# An antibody Fv against an archaeal ArsR family regulator

The starting design was an antibody Fv set against a mostly helical face of an archaeal ArsR family transcriptional regulator.

Target sequence: MSRCSKENLEKIKANILRIIYDESPKAISALEIANIEVRDKEFVLKLLREMEMSNLVKNVTNKFSRKSYWAMTDQTYNKYKELL

Starting design: VH: EVQLQQSGPELVQPGASVKISCKTSGYSFLWNEMHWVKQSHGKSLEWIGGIQPLLGLISYKQSFKDKATLTVDKSSSTAYMELNSLTSEDSAVYYCATTPKPYWGQGTLVTVSA VL: DILLTQSPAILSVSPGERVSFSCRASQSVGSYLHWFQQRINGSPRLLIEYASNRASGIPSRFSGSGSGTDFTLTINSVESEDIADYYCQQKDIDPLTFGSGTKLEIK

Predicted complex (target, then binder):
């Protein structure tokens, strides 16, 4: 983990969270997030799943979509906005 | 090594309040959710509520909404649960536990004397 | 709230036997189900995370399987130290919920 320390992971998660906030109310795909962050899509997807389990983001993927889509709930959006 | 160290046992009188602490280390406190769980003697585990420390998002089981108050101290990576208006039915062991990776505290015994 | 139904309430087996614990969810929780062991007077100990992933330090005799609504914890060859209560837990859908537990007894 020398290339992705604990502090670096938190920084990447913070960037992902901001990207999702900025796209609200429109959902954004893991692929698009990965392109913006210039990182591997599967790495970004792992972080998104962890963030979902911590109630920071929500997977809103359509049943028939090949891409995963991610958004904030209204409550999460409002709380994030208050901390800006 | 992840540690969740809870405060020691409490013996209290009915009507009192108690505040249990859960001091954490070894994981990303702000980016993980902290939950509180009740286990009455001889009974199953019952979820009380959870708090997301980064955003301060709090949820409670409806039956605990007026009983429990969850807070965090970000600077010390410590979570707290306050239980108010204690009755004998509140006598239990209380745990803190994390998600998504479920680490557990050692438990805090609360005994409400009649 | 997601109801987790564990069955049976008590399992009584001999040392060395294979035993399986059942957990059934009232609606799909995907793979977001975990298994815990609790020995008498002990705190919960994580055994299996995400339905099938053995937690660090857990003996290979423990395994988990299932997805969606039906989940199984298996002990391939039961040892005397395995006397405990076993619980399932989910957090795919808020709120976090637990099964009522299965008590393992060794004959």
């Amino acid at each position: 983990m020398s290339r992705c320390s604990k502090e670096n992971l938190e920084k990447i998660k913070a960037n992902i969270l901001r990207i999702i906030y900025d796209e609200s109310p429109k959902a954004i795909s893991a692929l698009e997030i990965a392109n913006i962050e210039v990182r591997d899509k599967e790495f970004v997807l792992k972080l998104l799943r962890e963030m979902e389990m911590s109630n920071l983001v929500k997977n809103v993927t359509n049943k028939f979509s090949r891409k995963s889509y991610w958004a904030m709930t209204d409550q999460t959006y409002n709380k994030y906005k208050e901390l800006l | 090594e992840v540690q969740l160290q809870q405060s020691g046992p409490e013996l209290v009188q009915p009507g009192a309040s108690v505040k249990i602490s859960c001091k954490t280390s070894g994981y990303s406190f702000l980016w993980n959710e902290m939950h509180w769980v009740k286990q009455s003697h001889g009974k199953s585990l019952e979820w009380i509520g959870g708090i997301q420390p980064l955003l301060g998002l709090i949820s409670y089981k409806q039956s605990f909404k007026d009983k429990a108050t969850l807070t965090v101290d970000k600077s010390s990576s410590t979570a707290y649960m306050e239980l108010n208006s204690l009755t004998s039915e509140d006598s239990a062991v209380y745990y803190c536990a994390t998600t998504p990776k479920p680490y557990w505290g050692q438990g805090t015994l609360v005994t409400v004397s009649a | 709230d997601i109801l987790l139904t564990q069955s049976p309430a008590i399992l009584s087996v001999s040392p060395g036997e294979r035993v399986s614990f059942s957990c059934r969810a009232s609606q799909s929780v995907g793979s977001y189900l975990h298994w815990f062991q609790q020995r008498i007077n002990g705190s919960p100990r994580l055994l299996i995370e995400y339905a099938s992933n053995r937690a660090s330090g857990i003996p290979s005799r423990f395994s988990g399987s299932g997805s969606g609504t039906d989940f199984t914890l298996t002990i391939n060859s039961v040892e005397s130290e395995d006397i405990a209560d076993y619980y399932c837990q989910q957090k795919d859908i808020d709120p976090l919920t637990f099964g009522s537990g299965t008590k393992l007894e060794i004959k």

Numbering runs sequentially along each chain, without an antibody scheme. Binder residues are labelled heavy or light; the others belong to the target. All structures and outcomes were computed, with each change judged from a predicted interface rather than an experiment.

Heavy Trp31 lay across Glu10, Lys13, Ala14, Leu17 and Leu56, while CDR-H2 reached from Leu56 to the helix bearing Thr76 and Tyr80. Heavy Pro100 and light Tyr32 met Met53, and heavy Glu33 and light Asp94 hydrogen-bonded to Asn55.

## CDR-H1 and its neighbours

The first candidate changed heavy tyrosine 27, which made a backbone hydrogen bond with Lys6, to histidine. Predicted binding improved, and the replacement was kept. The histidine only grazed Glu7 and Glu10, but heavy Gln52 now rested on Asn55 and heavy Thr99 bonded to the Met53 backbone. Hydrogen bonds from heavy Ser28 to Glu10 and heavy Glu33 to Asn55 were lost, so the benefit may have come from a resettling of the interface.

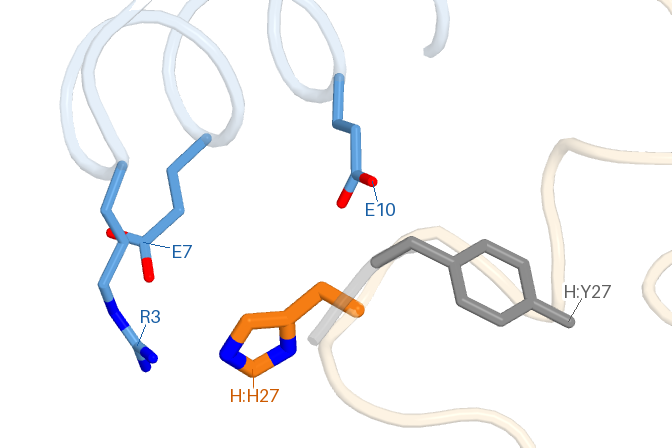
Heavy tyrosine 27 to histidine near Arg3, Glu7 and Glu10, with the old binder overlaid on the new pose; old side chain gray, new orange, target blue. Dashes in these pictures mark polar contacts in a single prediction; the description keeps to bonds found in a majority of the models.

Next came heavy serine 28 to alanine with heavy asparagine 32 to lysine. The serine had a backbone hydrogen bond with Glu10, and the asparagine brushed Ser54. Predicted binding was essentially unchanged, and neither was retained. Both new residues touched those partners only lightly, and gains and losses elsewhere apparently balanced.

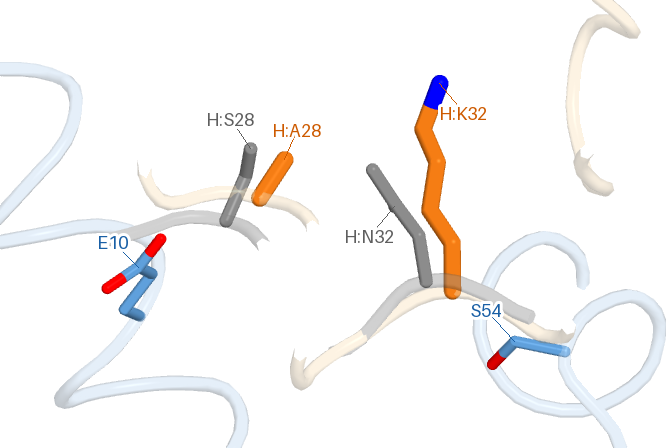
Heavy serine 28 to alanine and asparagine 32 to lysine, with Glu10 and Ser54.

Heavy tryptophan 31 to asparagine was paired with heavy threonine 99 to phenylalanine, altering the residue spanning Glu10 to Leu17 and Leu56 and the one bonded to the Met53 backbone. This candidate ranked far lower and yielded no reliable complex. Asparagine probably could not cover the indole's surface, though the bulky phenylalanine could also have interfered.

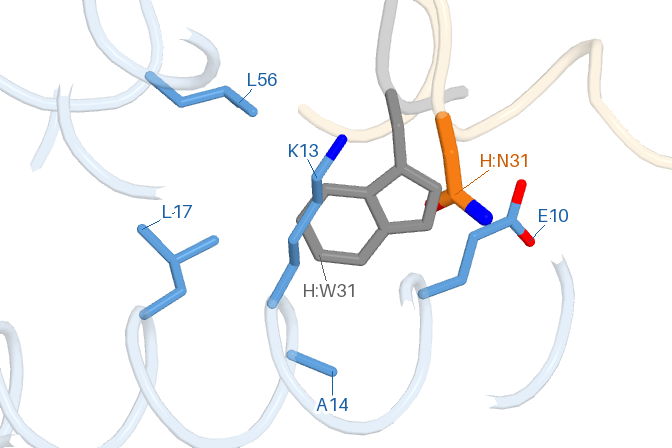
Heavy tryptophan 31 to asparagine, overlaid on the earlier pose, with Glu10, Lys13, Ala14, Leu17 and Leu56.

Another candidate combined heavy glutamate 33 to glutamine, where the acid lay against Ser54, with heavy proline 100 to threonine, where the ring lay against Glu50 and Met53. Predicted affinity decreased. The glutamine kept Ser54, but the threonine held only Glu50, and light Tyr32 also left Met53. Heavy Thr99 moved onto the methionine, perhaps too little compensation.

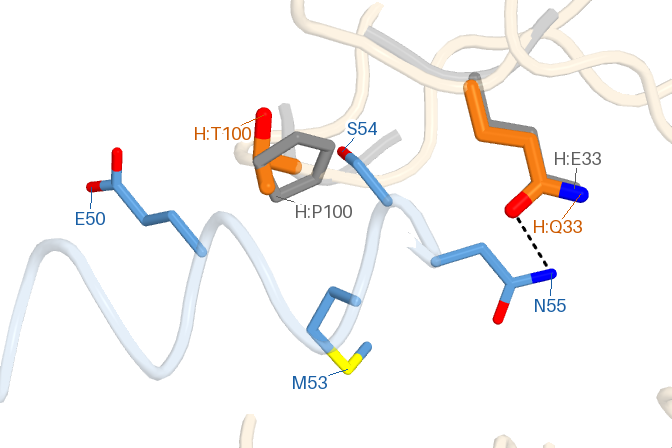
Heavy glutamate 33 to glutamine and proline 100 to threonine, with Glu50, Met53, Ser54 and Asn55.

Heavy histidine 27 to isoleucine and heavy asparagine 32 to tyrosine replaced residues that skimmed Glu7 and Glu10, and Ser54, respectively. The pair was predicted to boost binding and became part of the best design so far. The isoleucine had no consistent partner and the tyrosine merely brushed Ser54, yet heavy Ser28 regained its bond to Glu10 and heavy Glu33 its bond to Asn55. Either replacement might have helped position the loop.

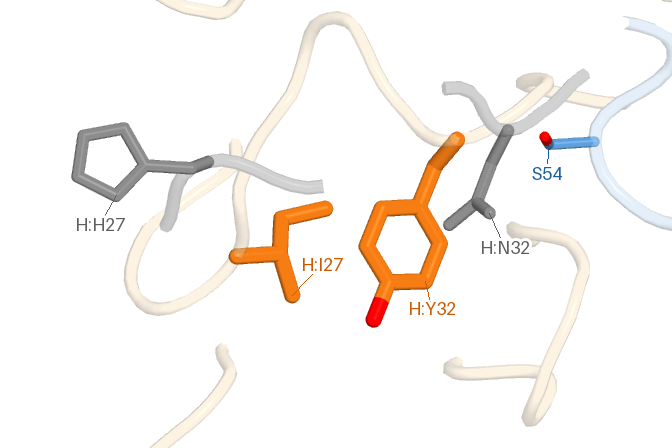
Heavy histidine 27 to isoleucine and asparagine 32 to tyrosine near Ser54, with the old binder overlaid on the new pose.

Heavy tryptophan 31 to aspartate was then tried with light tyrosine 50 to methionine. The tryptophan still covered its patch, and the tyrosine leaned on Met53. Predicted binding was sharply reduced, with no trustworthy pose. A small acid seems ill suited to Ala14, Leu17 and nearby Glu10, although two aromatic contacts were removed at once.

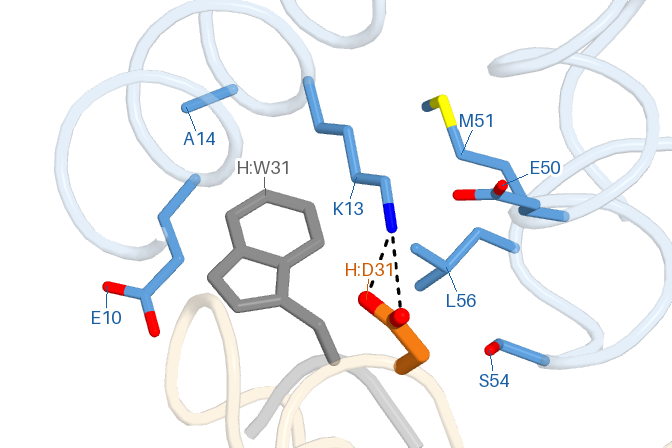
Heavy tryptophan 31 to aspartate, with Glu10, Lys13, Ala14, Glu50, Met51, Ser54 and Leu56.

## Around the Asn55 loop

Heavy glutamate 33 to methionine replaced a residue that touched Ser54 and hydrogen-bonded to Asn55. The candidate ranked about level with the best design so far, so glutamate stayed. Methionine touched both residues, and light Lys91 supplied a bond to Asn55, suggesting that the carboxylate was dispensable.

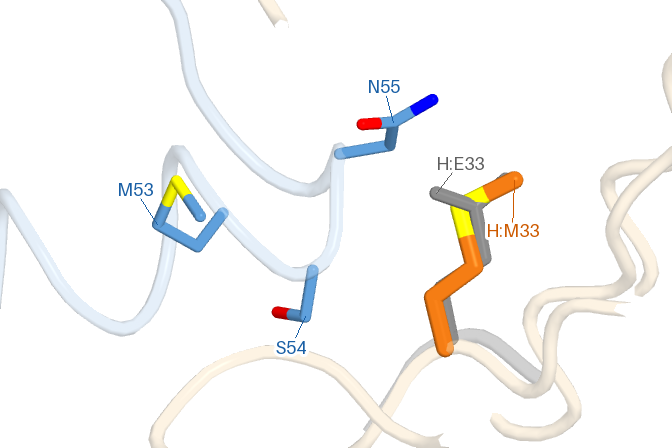
Heavy glutamate 33 to methionine, with Met53, Ser54 and Asn55.

Light aspartate 94 to glutamate lengthened a side chain that by now had no stable target contact. This was predicted to diminish binding. The glutamate only just reached Asn55, and the contacts did not explain the decline.

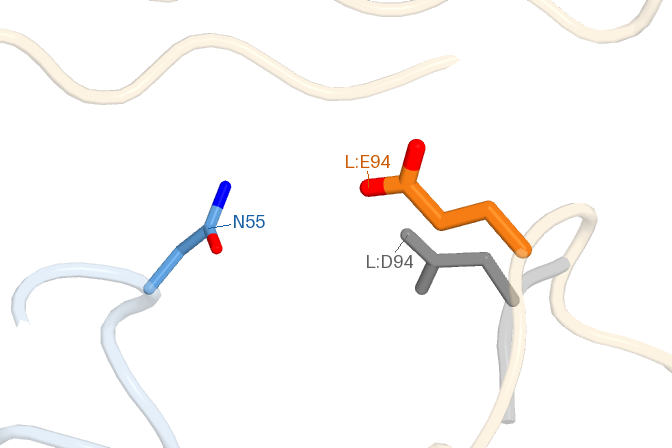
Light aspartate 94 to glutamate beside Asn55.

Heavy glycine 26 to glutamine came with heavy glutamine 52 to serine. The glycine's backbone bonded to Lys6, and the original glutamine rested on Asn55 and Leu56. Predicted affinity fell steeply, and no convincing pose emerged. Serine may have been too short to reach the target loop, or CDR-H1 may have needed glycine's backbone freedom.

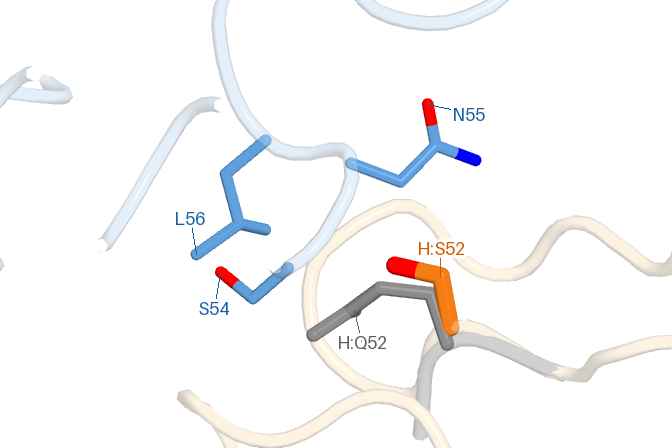
Heavy glutamine 52 to serine, overlaid on the earlier pose, with Ser54, Asn55 and Leu56.

## The Glu10 and Arg49 helices

Heavy serine 28 to histidine, at a hydrogen bond to Glu10, accompanied heavy tryptophan 31 to asparagine on the adjoining patch. The candidate ranked much lower, and the model could not place it with confidence. Loss of the indole was again the likeliest cause, with the histidine's part unresolved.

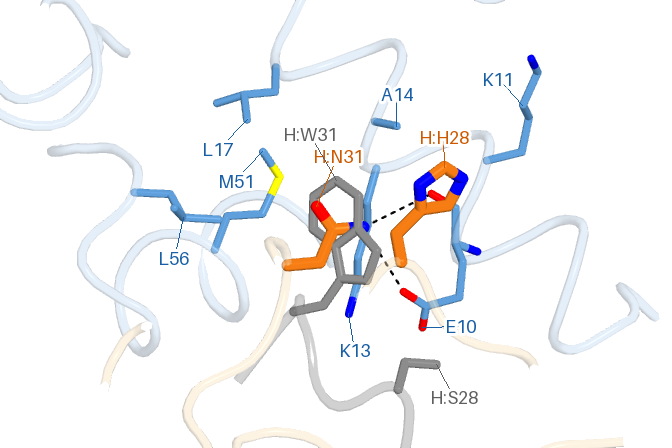
Heavy serine 28 to histidine and tryptophan 31 to asparagine, with Glu10, Lys11, Lys13, Ala14, Leu17, Met51 and Leu56.

Heavy proline 102 to leucine and light serine 31 to aspartate changed two residues without lasting target contacts. Predicted affinity increased, and both were carried forward. The aspartate formed a salt bridge with Arg49, light Tyr50 lay against that arginine and bonded to its backbone, and light His34 reached Met53. The charge pair plausibly drew the light chain in, though the leucine, still clear of the target, could have helped indirectly.

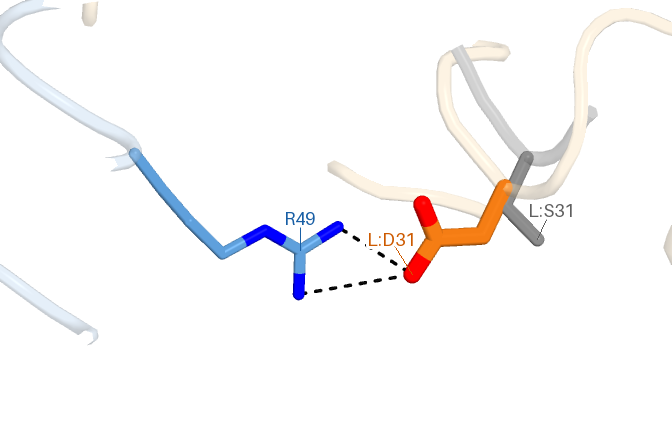
Light serine 31 to aspartate beside Arg49.

Heavy glutamine 52 to aspartate, at the contact with Asn55 and Leu56, was combined with light isoleucine 93 to threonine, where there was no regular contact. Predicted binding was greatly reduced and the pose became uncertain. Like serine, aspartate shortened heavy position 52, which hinted that reach mattered, but neither was tested alone.

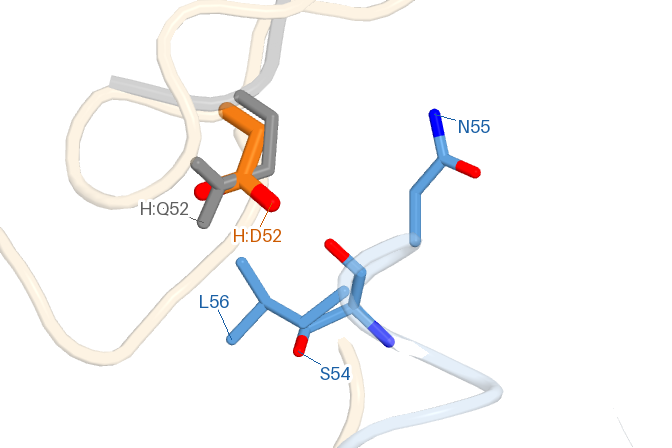
Heavy glutamine 52 to aspartate, overlaid on the earlier pose, with Ser54, Asn55 and Leu56.

Light tyrosine 32 to arginine replaced a ring that lay against Glu52 and hydrogen-bonded to it. Predicted binding held about steady, and tyrosine remained. Arginine made a salt bridge with Glu52, apparently an even trade for the earlier packing and bond.

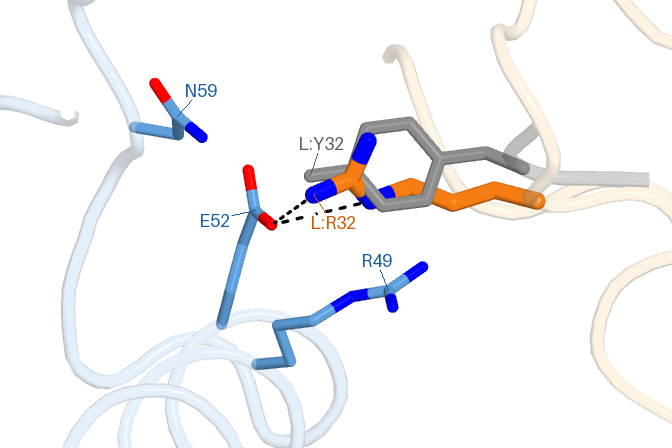
Light tyrosine 32 to arginine, with Arg49, Glu52 and Asn59.

Heavy tryptophan 31 to glutamine and heavy threonine 99 to leucine altered the cover over Ala14, Leu17 and Leu56 and a residue that both touched and bonded to Met53. This candidate ranked far lower, without a dependable pose. A longer amide seemingly could not stand in for the indole either, though the threonine's hydroxyl was also gone.

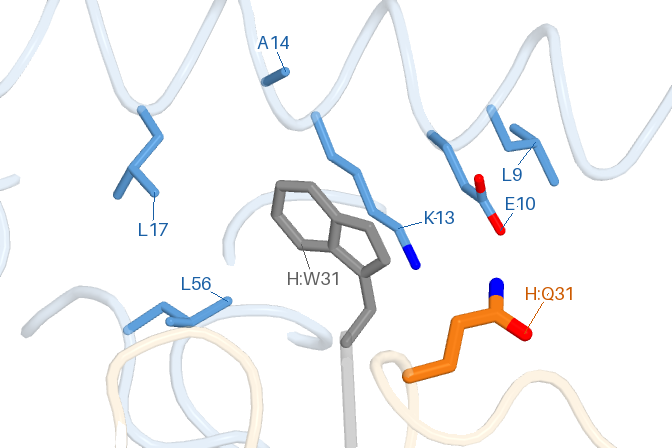
Heavy tryptophan 31 to glutamine, overlaid on the earlier pose, with Leu9, Glu10, Lys13, Ala14, Leu17 and Leu56.

## From Met53 to Tyr80

Heavy proline 100 to leucine changed the ring nestled against Glu50, Met53 and Ser54. On its own, this was predicted to diminish binding severely. Leucine retained only Glu50, while heavy Leu54 lost Leu56 and heavy Leu55 lost Thr76. Threonine had also failed to hold Met53 here, so proline's compact shape and fixed backbone probably mattered more than hydrophobicity alone.

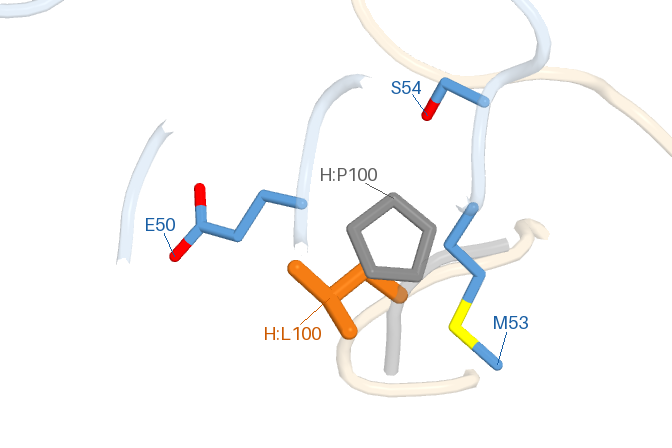
Heavy proline 100 to leucine, with Glu50, Met53 and Ser54.

Heavy glutamate 33 to methionine was revisited in the newer background, where the glutamate still touched Ser54 and bonded to Asn55. Predicted affinity scarcely moved, and the replacement was set aside. Methionine again kept both neighbours and light Lys91 bonded to Asn55, perhaps offsetting small packing losses at Ser54 and Thr76.

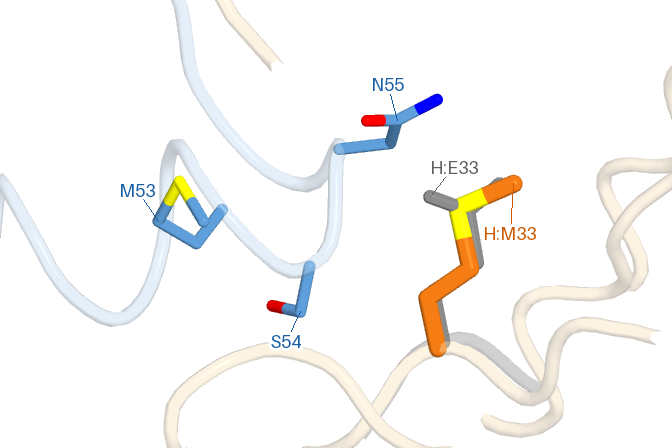
Heavy glutamate 33 to methionine in the newer background, with Met53, Ser54 and Asn55.

Heavy isoleucine 27 to valine was paired with heavy leucine 55 to glutamate. The isoleucine now grazed Lys6, while the leucine sat among Leu56, Thr76 and Tyr80. Predicted binding dropped markedly, leaving no credible pose. Putting a charge into that largely nonpolar site seemed a likelier cause than trimming a peripheral residue, though the two were not separated.

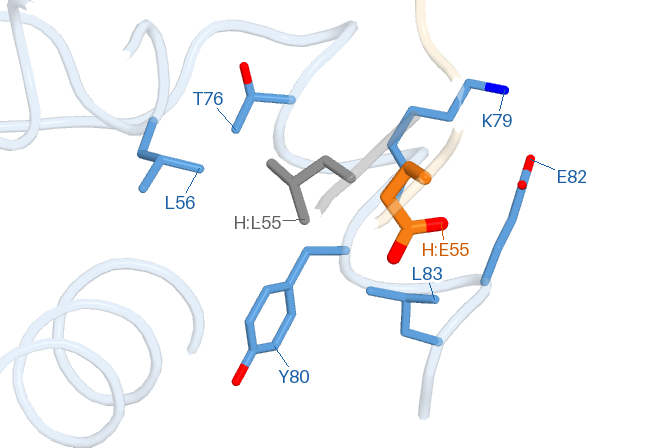
Heavy leucine 55 to glutamate, overlaid on the earlier pose, with Leu56, Thr76, Lys79, Tyr80, Glu82 and Leu83.

## The interface as a whole

The best design overall carried heavy Ile27, heavy Tyr32, heavy Leu102 and light Asp31. It ranked far higher than the start, with a confidently predicted interface.

Final design: VH: EVQLQQSGPELVQPGASVKISCKTSGISFLWYEMHWVKQSHGKSLEWIGGIQPLLGLISYKQSFKDKATLTVDKSSSTAYMELNSLTSEDSAVYYCATTPKLYWGQGTLVTVSA VL: DILLTQSPAILSVSPGERVSFSCRASQSVGDYLHWFQQRINGSPRLLIEYASNRASGIPSRFSGSGSGTDFTLTINSVESEDIADYYCQQKDIDPLTFGSGTKLEIK

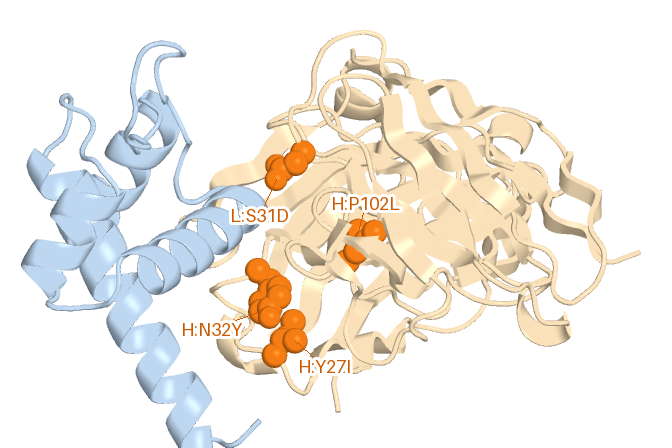
The final complex, with the target pale blue, the binder pale orange and side chains that differ from the start as orange spheres.

The predictions favored a broad aromatic at heavy 31 over Ala14, Leu17 and Leu56, proline at heavy 100 against Met53, and leucines at heavy 55 and 57 along the Thr76 helix. Heavy Gln52 at Asn55 and Leu56, and heavy Thr99 and light Tyr50 at Met53, also appeared worth keeping. Among these, only the proline was tested in isolation.

Around that core, the favored design offered an acid at light 31 for Arg49 and a serine at heavy 28 for Glu10. Glu52 accepted tyrosine or arginine at light 32, and heavy 33 tolerated glutamate or methionine. The predictions argued against smaller polar residues at heavy 31, shortening heavy 52, charging heavy 55, lengthening light Asp94 and giving up heavy Pro100.